# Fitting a minibinder to a dinoflagellate scramblase

The surface this binder covers, on a phospholipid scramblase from Dinophyceae, has two contrasting sides. One is a loop and adjoining helix offering backbone hydrogen bonds and positive charges. The other is a helix with exposed leucines and a phenylalanine. A tyrosine-rich stretch also joins the site.

The target sequence, which may be one domain of the protein: MAASPKCEVRTNPVTKRLARNFDGLFPGRDLVQEPHLIVTVALQTQHRQSAMSDEMLTERQECFKVLMERMRCVKAHFDGKDQWCDFIDPATGAPFHTDSATTLVECDERYRSLGFEILELGCCRSLCNERFGQCLVMTSAFNDNNNYYYNSSCYCSCPFSCSYYKTNQQQQQQQQLLQQFLLIRR

The starting binder, 64 residues long: NKPMTLWEAQNRADEIFGEDDVEATQTALALLIMMSQQGIELNETLVRELADFVREEVRKAREQ

Co-folded model of the target and the binder:
Amino acid sequence: MAASPKCEVRTNPVTKRLARNFDGLFPGRDLVQEPHLIVTVALQTQHRQSAMSDEMLTERQECFKVLMERMRCVKAHFDGKDQWCDFIDPATGAPFHTDSATTLVECDERYRSLGFEILELGCCRSLCNERFGQCLVMTSAFNDNNNYYYNSSCYCSCPFSCSYYKTNQQQQQQQQLLQQFLLIRR
Amino acid sequence: NKPMTLWEAQNRADEIFGEDDVEATQTALALLIMMSQQGIELNETLVRELADFVREEVRKAREQ
Repeated sequence: MAASPKCEVRTNPVTKRLARNFDGLFPGRDLVQEPHLIVTVALQTQHRQSAMSDEMLTERQECFKVLMERMRCVKAHFDGKDQWCDFIDPATGAPFHTDSATTLVECDERYRSLGFEILELGCCRSLCNERFGQCLVMTSAFNDNNNYYYNSSCYCSCPFSCSYYKTNQQQQQQQQLLQQFLLIRR
Repeated sequence: NKPMTLWEAQNRADEIFGEDDVEATQTALALLIMMSQQGIELNETLVRELADFVREEVRKAREQ
């Protein structure tokens, strides 16, 4: 229970423009013709991932194990609903359940389309988000959420569910914006 | 104003914002989902009004 890492889950509906960025990543899957979601899961780290220390590497490997456990649980959840889901192995950038000639490696430029920043540090690149800065390890999952619902709760069924899940604050902000918009339209 | 599916409305919003405003786009896509869940009919006029609204709200948040 002590010192569970903070986690950020972001759900991104896939539009035609966004789908083109991931062409070929999942052969046989048409991300454009049917609704899909891309979900990013970021774990906060103590060490900047651009650091070159044994402590950083040890933390990184532990975070990969956490991410893999969560993704396997997510996959099982979608399998139980007879829905498609796959995810990216954070260590290799390869789709875990799909044979693919292409990868989505850490610090890939395509992550800018999912709300991340990528910093050029000379000798390396560092992926950043607003909450964790350069101190994060992450991966992504792709699914065919046919209901078009923005629902991150399916990522909470994992036995390794993070002690922090970013959904209530984001949902409250979005609900407030929706109410404001609807009032203006009256 | 021809009714739009959620998928059509989301793609239209994405076209309006372009590649320069990922935060605004993601916000608009989420709001369209919520409106669809509430049974609100989606159309071109609504999408354009939503885009203007979200641009302004994102601008306000950045000034804080």

The binder's first helix lies against target Val14 to Arg17. Its second reaches from target Ser113 and Pro13 to Leu178 and Phe181, and its third follows the target helix from Leu177 to Arg185.

Every structure and outcome here is a prediction, with no affinity measurement behind it. Each round makes a few swaps in the current lead, the best design so far, and is judged against that lead.

## Round 1

What do D14Y in helix 1 and L46A in helix 3 do to the starting design?

Result: Predicted affinity falls sharply, and both swaps are dropped. Binder Asp14 normally hydrogen-bonds to target Thr15 and forms a salt bridge with Arg17, while binder Leu46 rests against target Arg185. Tyrosine removes the charge and alanine shrinks the nonpolar surface. Either could matter, but the variant cannot be placed reliably on the target.

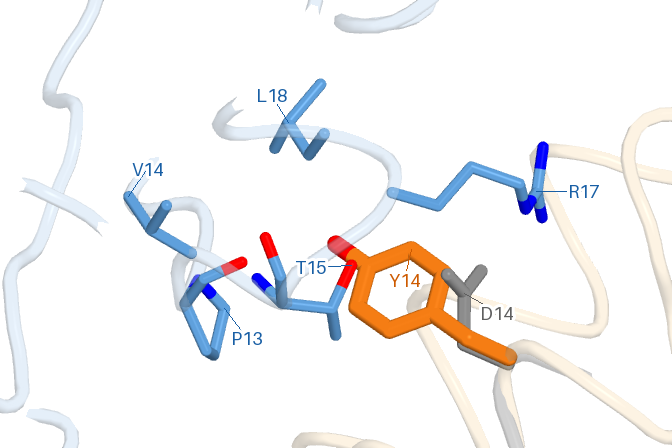
D14Y overlaid on the earlier pose, with the old side chain gray, the new one orange and target residues, including Thr15 and Arg17, blue. Dashes in these pictures mark polar contacts in a single prediction; the discussion ignores those that don't recur across predictions.

## Round 2

How does the binder respond to Q38L in helix 2 and E57R in helix 3?

Result: Predicted affinity holds about level, and the lead stays. Binder position 38 only grazes target Leu178 as either glutamine or leucine. Position 57 touches target Leu177 despite the charge reversal, suggesting that this contact uses the carbon stem shared by glutamate and arginine.

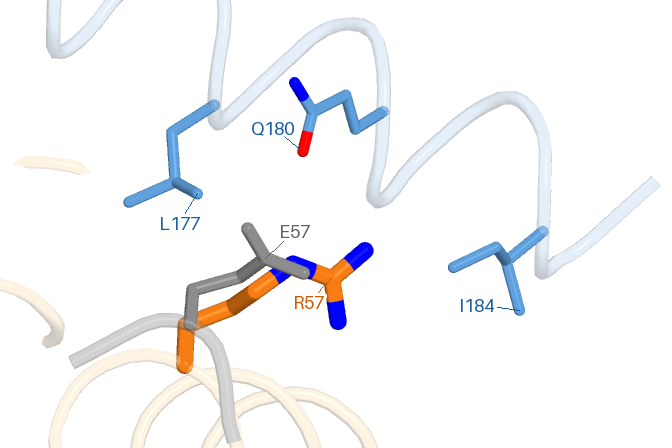
E57R beside target Leu177, Gln180 and Ile184.

## Round 3

What if N11D and E57D put aspartates in helices 1 and 3?

Result: The pair is disfavored by the calculation and set aside. Binder Asp11 keeps asparagine's hydrogen bond to the target Lys16 backbone and adds a salt bridge to that lysine, but loses contact with Thr15. Binder Gly18 also loses its backbone hydrogen bond to target Arg17, while position 57 still meets target Leu177. The new charge pair may not repay those losses.

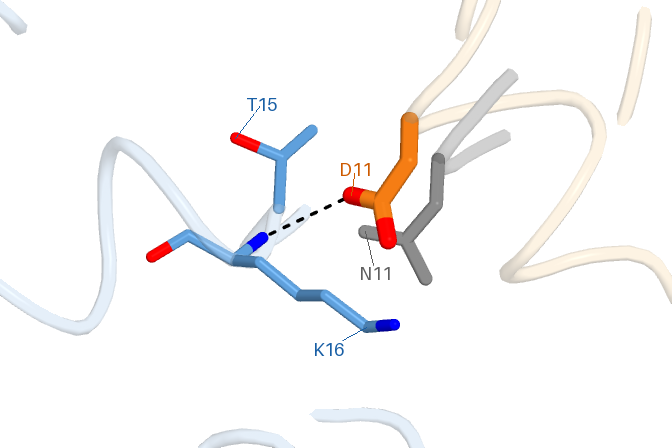
N11D next to target Thr15 and Lys16.

## Round 4

How does N11D fare alongside A30G and L50K?

Result: This variant is expected to be a much weaker binder and is discarded. No dependable bound arrangement emerges. In the lead, binder Ala30 brushes target Gln174 and binder Leu50 lies against target Phe181. Glycine could loosen helix 2, and lysine brings charge to a nonpolar contact, but the swaps cannot be judged separately.

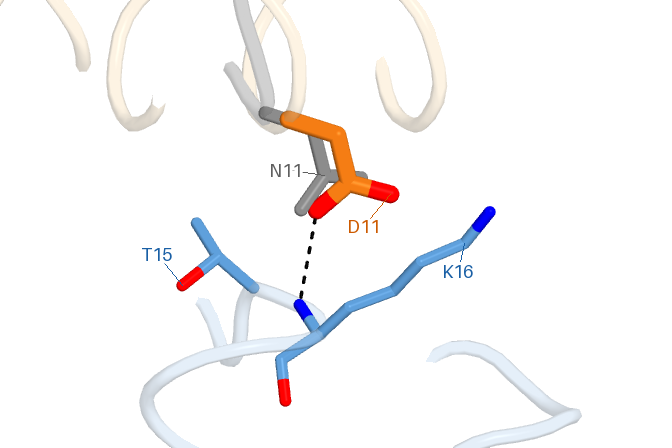
N11D with target Thr15 and Lys16.

## Round 5

What follows when helix 3 takes L50E, F53L and E57Q?

Result: Predicted affinity falls steeply, so the lead is unchanged. Binder Phe53 spans target Leu177, Gln180, Phe181 and Ile184, and leucine no longer reaches Ile184. Binder Glu50 sets a charge against target Phe181, while Gln57 preserves the contact with target Leu177. Binder Leu31 and Ile40 also lose target Gln174 and Leu182, respectively, suggesting a poorer fit along this helix.

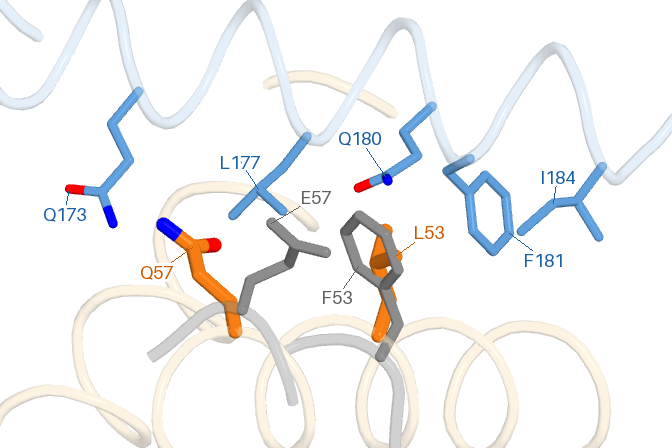
F53L and E57Q facing target Leu177, Gln180, Phe181 and Ile184.

## Round 6

What comes of Q26F and I33E, both in helix 2?

Result: The calculation shows no real preference, and neither swap is kept. Binder position 26 trades a hydrogen bond to target Arg10 for nonpolar contact with Leu114. Binder Glu33 gives up isoleucine's contact with target Tyr149. The changes may offset each other, or both may matter little.

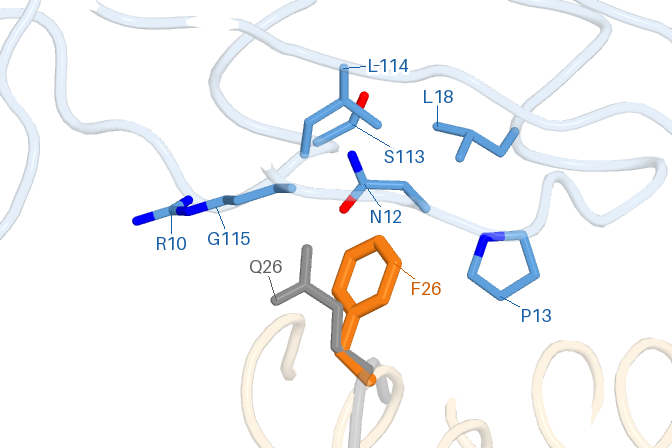
Q26F among target Arg10, Pro13 and Leu114.

## Round 7

Where do T27V, I33W and L46Y take the design?

Result: They are predicted to diminish binding greatly and are left behind. In the lead, binder Thr27 skims target Leu177, Ile33 meets target Tyr149, and Leu46 meets target Arg185. The larger aromatic rings might crowd the interface, although without a trustworthy model of the complex the cause stays open.

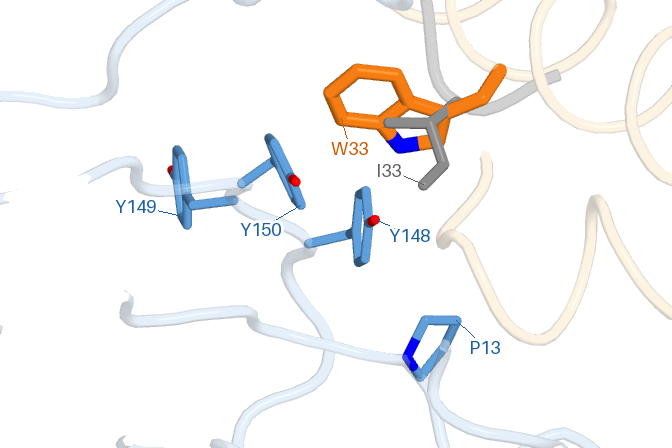
I33W near target Pro13 and Tyr148 to Tyr150.

## Round 8

What is the effect of combining L6W, L50M and F53G?

Result: The calculation strongly disfavors the trio, and the lead stands. Binder Leu6 originally touches target Tyr148, while binder Leu50 and Phe53 share target Phe181. The variant's placement is uncertain. Glycine is a plausible culprit, since it removes a broad aromatic surface and tends to destabilize helices, but its effect is not isolated.

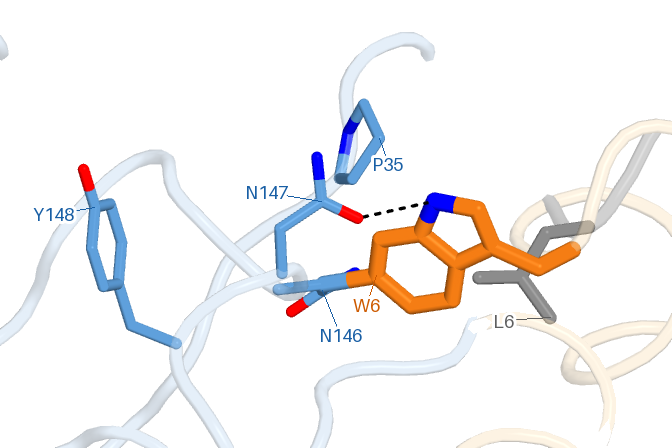
L6W beside target Pro35, Asn146 and Tyr148.

## Round 9

What happens with E19D, in the loop after helix 1, plus I33A and S36D in helix 2?

Result: Predicted affinity rises, and all three swaps enter the current lead. Where binder Glu19 hardly meets target Arg17, the shorter Asp19 forms a salt bridge, perhaps because its charge is better positioned. Binder position 33 shifts from target Tyr149 to Tyr148, and position 36 has no lasting target contact before or after. Elsewhere, binder Gln10 gains target Pro13 and binder Leu29 loses target Thr15. The salt bridge is an appealing explanation, but the gain belongs to the set.

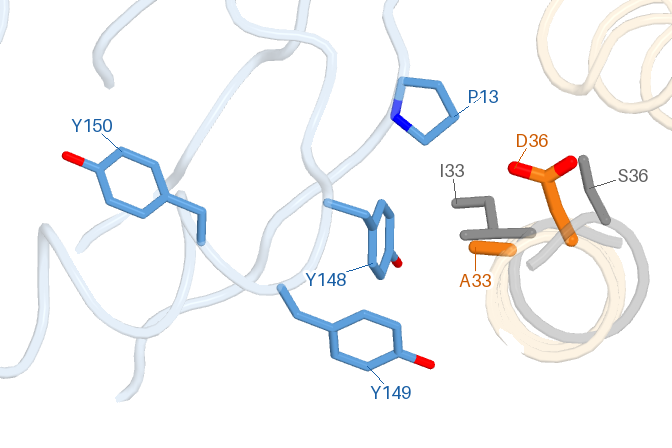
I33A and S36D with target Pro13 and Tyr148 to Tyr150.

## Round 10

How do M34F and L50I affect the new lead?

Result: A weaker binder is expected, so neither carries forward. Binder Met34 lies across target Tyr149, Gln174, Gln175 and Leu178, whereas phenylalanine retains only Tyr149 and Gln175. A flexible chain may follow this surface better than a rigid ring. Binder Ile50 still touches target Phe181, though its different branching could also carry a cost.

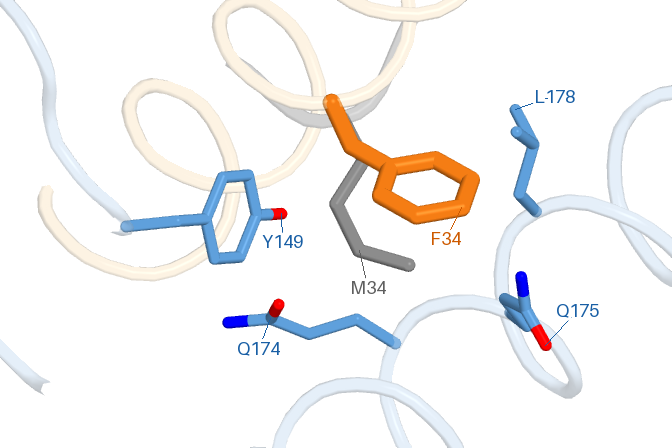
M34F among target Tyr149, Gln174, Gln175 and Leu178.

## Round 11

What about W7F in helix 1 with M35I in helix 2?

Result: Predicted binding is essentially unchanged, and the lead is retained. Binder Phe7 keeps tryptophan's contacts with target Glu34 and Pro35 while exchanging Lys16 for Gln33. Binder Ile35 covers target Leu178 and Phe181 as methionine does. Although binder Gln37 loses target Tyr149, similar chemistry seems sufficient at both swapped positions.

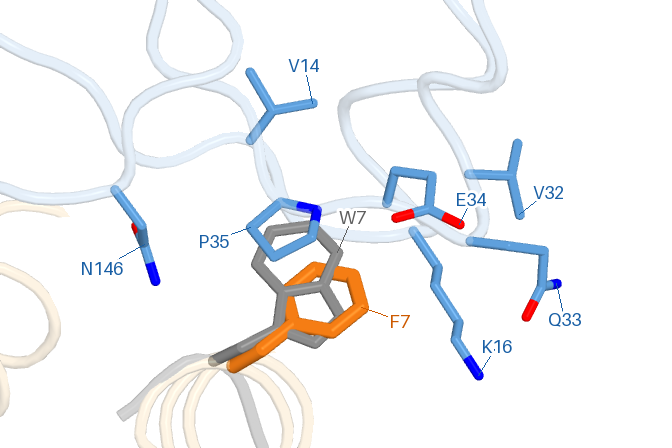
W7F beside target Lys16, Gln33, Glu34 and Pro35.

## Round 12

What do D14N and E15V, neighbors in helix 1, bring?

Result: Predicted affinity falls a long way, and the pair is rejected. The variant has no well-defined position on the target. Asparagine is about the size of binder Asp14 but cannot reproduce its salt bridge to target Arg17. Since binder Glu15 only brushes that arginine, losing the charge at 14 looks the likelier cause, though valine also suits helices poorly.

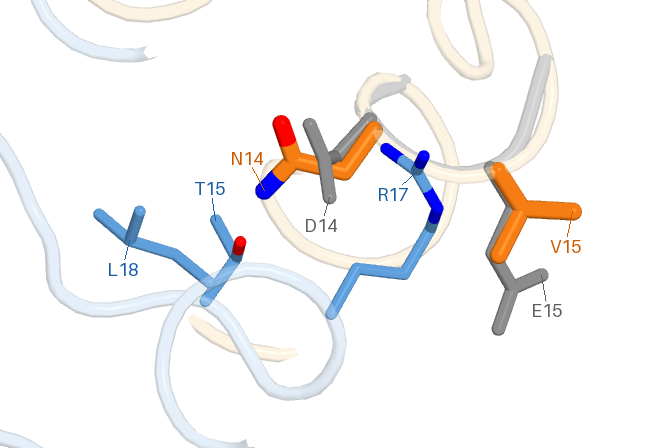
D14N and E15V superimposed on the earlier pose, near target Thr15, Arg17 and Leu18.

## Round 13

How does W7F behave when its partner is L29R?

Result: The combination is heavily disfavored by the calculation and goes no further. In the lead, binder Trp7 meets target Lys16, Glu34 and Pro35, and binder Leu29 in helix 2 sits against target Pro13. No reliable complex is found for the variant. Because W7F is tolerated in round 11, suspicion falls on placing a long, charged arginine against the proline ring.

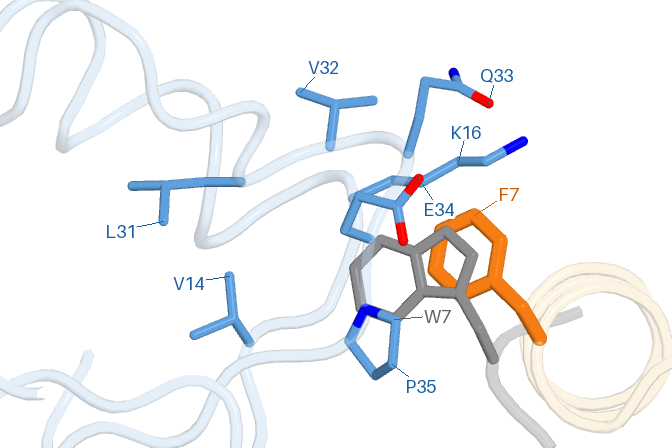
W7F with target Val14, Lys16 and Leu31 to Pro35.

## Round 14

What changes with V22I in helix 2 and L50V in helix 3?

Result: The swaps are predicted to diminish binding and are not adopted. Binder position 22 still touches target Ser113, and position 50 still touches target Phe181. Binder Glu57 gains a hydrogen bond to target Gln180, while binder Gln26 loses one to the target Leu114 backbone. These contacts do not clearly explain the decline, though it again accompanies replacement of binder Leu50.

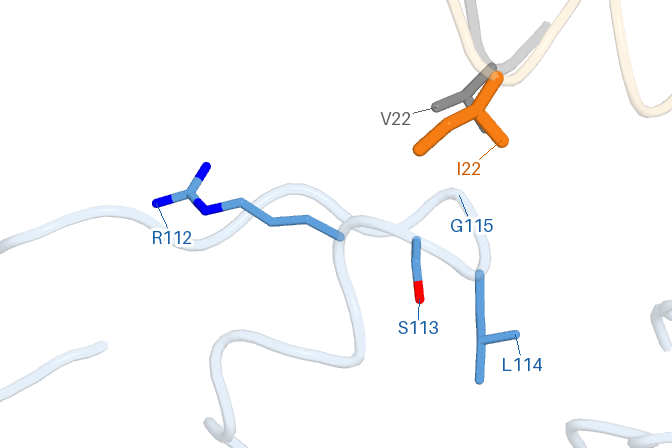
V22I beside target Arg112 to Gly115.

## Round 15

How do L31S and M35E in helix 2 play out with E49S in helix 3?

Result: The variant is expected to bind far more weakly, leaving the lead in place. Binder Ser31 loses leucine's contacts with target Leu177 and Leu178. Binder Glu35 puts a charge where methionine covers target Leu178 and Phe181. Binder Ser49 keeps target Phe181 but forfeits the salt bridge to Arg185, and binder Leu46 slips off Phe181. Both nonpolar burial and charge pairing probably suffer.

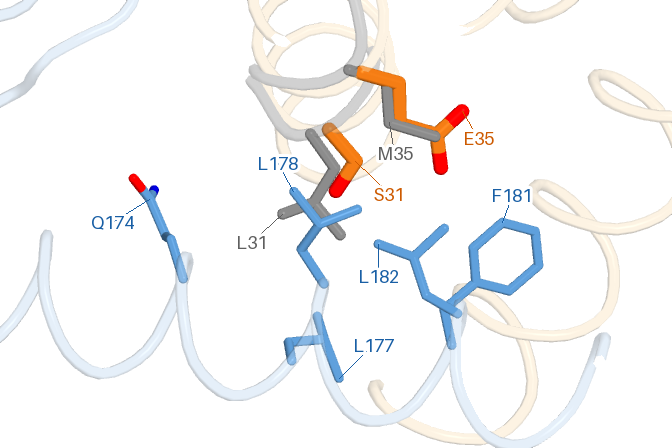
M35E and L31S facing target Leu177, Leu178 and Phe181.

## Round 16

What of Q10L, A30Y and E49Y, one in each helix?

Result: Computed affinity falls markedly, and none is kept. Binder position 10 moves from target Pro13 to Tyr148. Binder Tyr30 leans on target Gln174, which alanine only skims. Binder Tyr49 touches target Phe181 and Arg185 but cannot form glutamate's salt bridge. As in round 15, that missing charge pair may contribute.

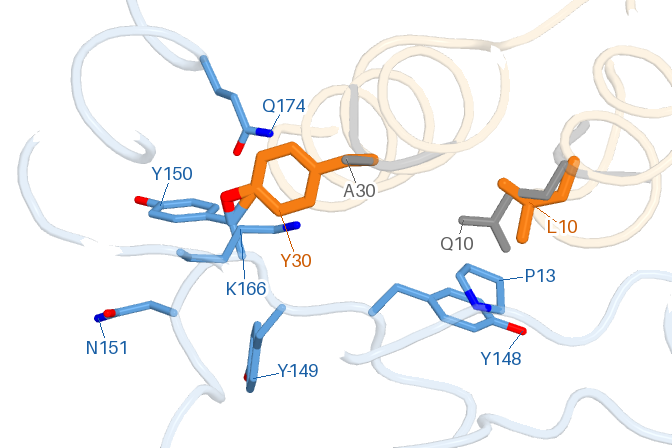
A30Y and Q10L among target Pro13, Tyr148, Tyr149 and Gln174.

## Round 17

What does pairing D14L with M35I do?

Result: A large loss of binding is predicted, and the lead remains. The variant settles into no convincing position. Isoleucine at binder position 35 is tolerated against target Leu178 and Phe181 in round 11, which points toward D14L. Leucine can supply neither the hydrogen bond to target Thr15 nor the salt bridge to Arg17.

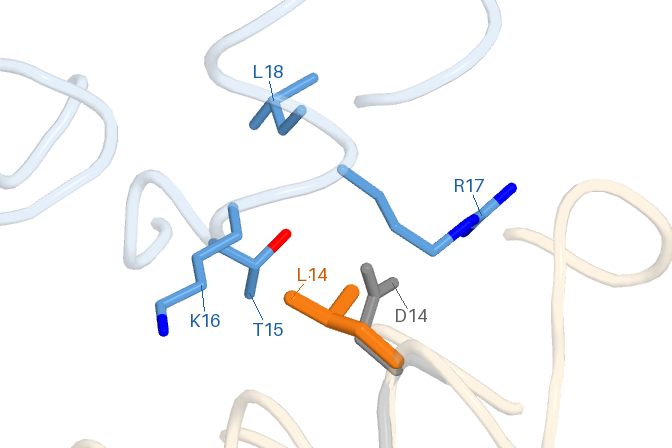
D14L laid over the earlier pose, beside target Thr15 to Leu18.

## Round 18

How does the design fare with N11S in helix 1 and Q26L in helix 2?

Result: The pair is predicted to boost binding and joins the current lead. Binder Ser11 preserves asparagine's contacts with target Thr15 and Lys16, including the backbone hydrogen bond. Binder Leu26 gives up glutamine's hydrogen bond to the target Leu114 backbone and only grazes that area. Meanwhile, binder Trp7 gains a hydrogen bond to the target Val14 backbone. Helix 1 may sit better, but the swapped residues' own contacts do not explain the gain.

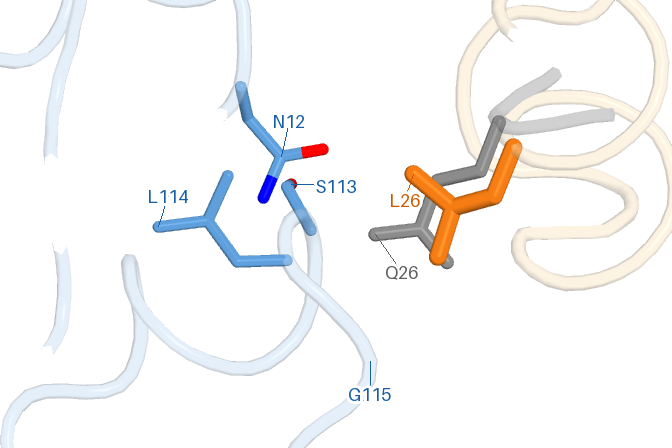
Q26L near target Asn12, Ser113, Leu114 and Gly115.

## What this target wants from a binder

The best design is the lead from round 18, carrying N11S, E19D, Q26L, I33A and S36D. It is expected to be a much stronger binder than the start, and its interface is modelled with confidence.

Its sequence: NKPMTLWEAQSRADEIFGDDDVEATLTALALLAMMDQQGIELNETLVRELADFVREEVRKAREQ

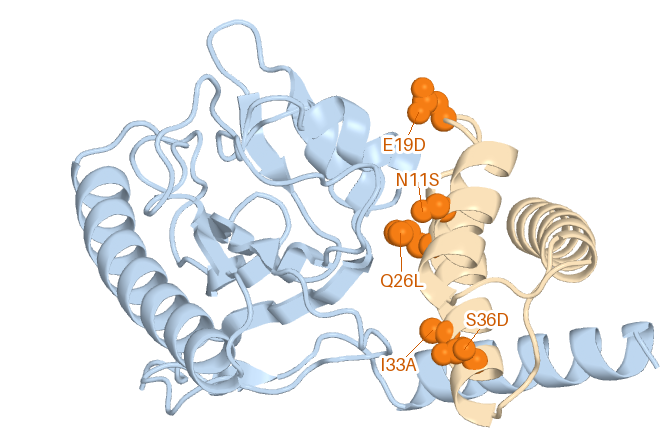
The whole final complex, with the target pale blue, the binder pale orange and side chains that differ from the start as orange spheres.

On the target's positively charged side, the predictions favor short acidic side chains. Binder Asp14 engages target Thr15 and Arg17, and every variant replacing it fares far worse, though always with another swap present. In the final model, binder Asp19 also pairs with target Arg17, and binder Glu15 with target Arg20. Nearby, the favored binder has a small, neutral hydrogen-bonding residue at 11, an aromatic ring at 7, and leucine at 29 against target Pro13.

Along the target helix bearing Leu177, Leu178 and Phe181, the predictions favor nonpolar cover from binder Leu31, Met34, Met35, Leu46, Leu50 and Phe53, with binder Glu49 pairing with target Arg185. Isoleucine appears acceptable at 35, whereas no variant replacing Leu50 matches its lead.

Binder positions 26, 33, 38 and 57 show more room for variation. The predictions argue against neutralizing binder Asp14 or Glu49, putting charges into the central nonpolar contacts, shrinking Leu31 or Phe53, and introducing glycine or several bulky rings into the binding helices.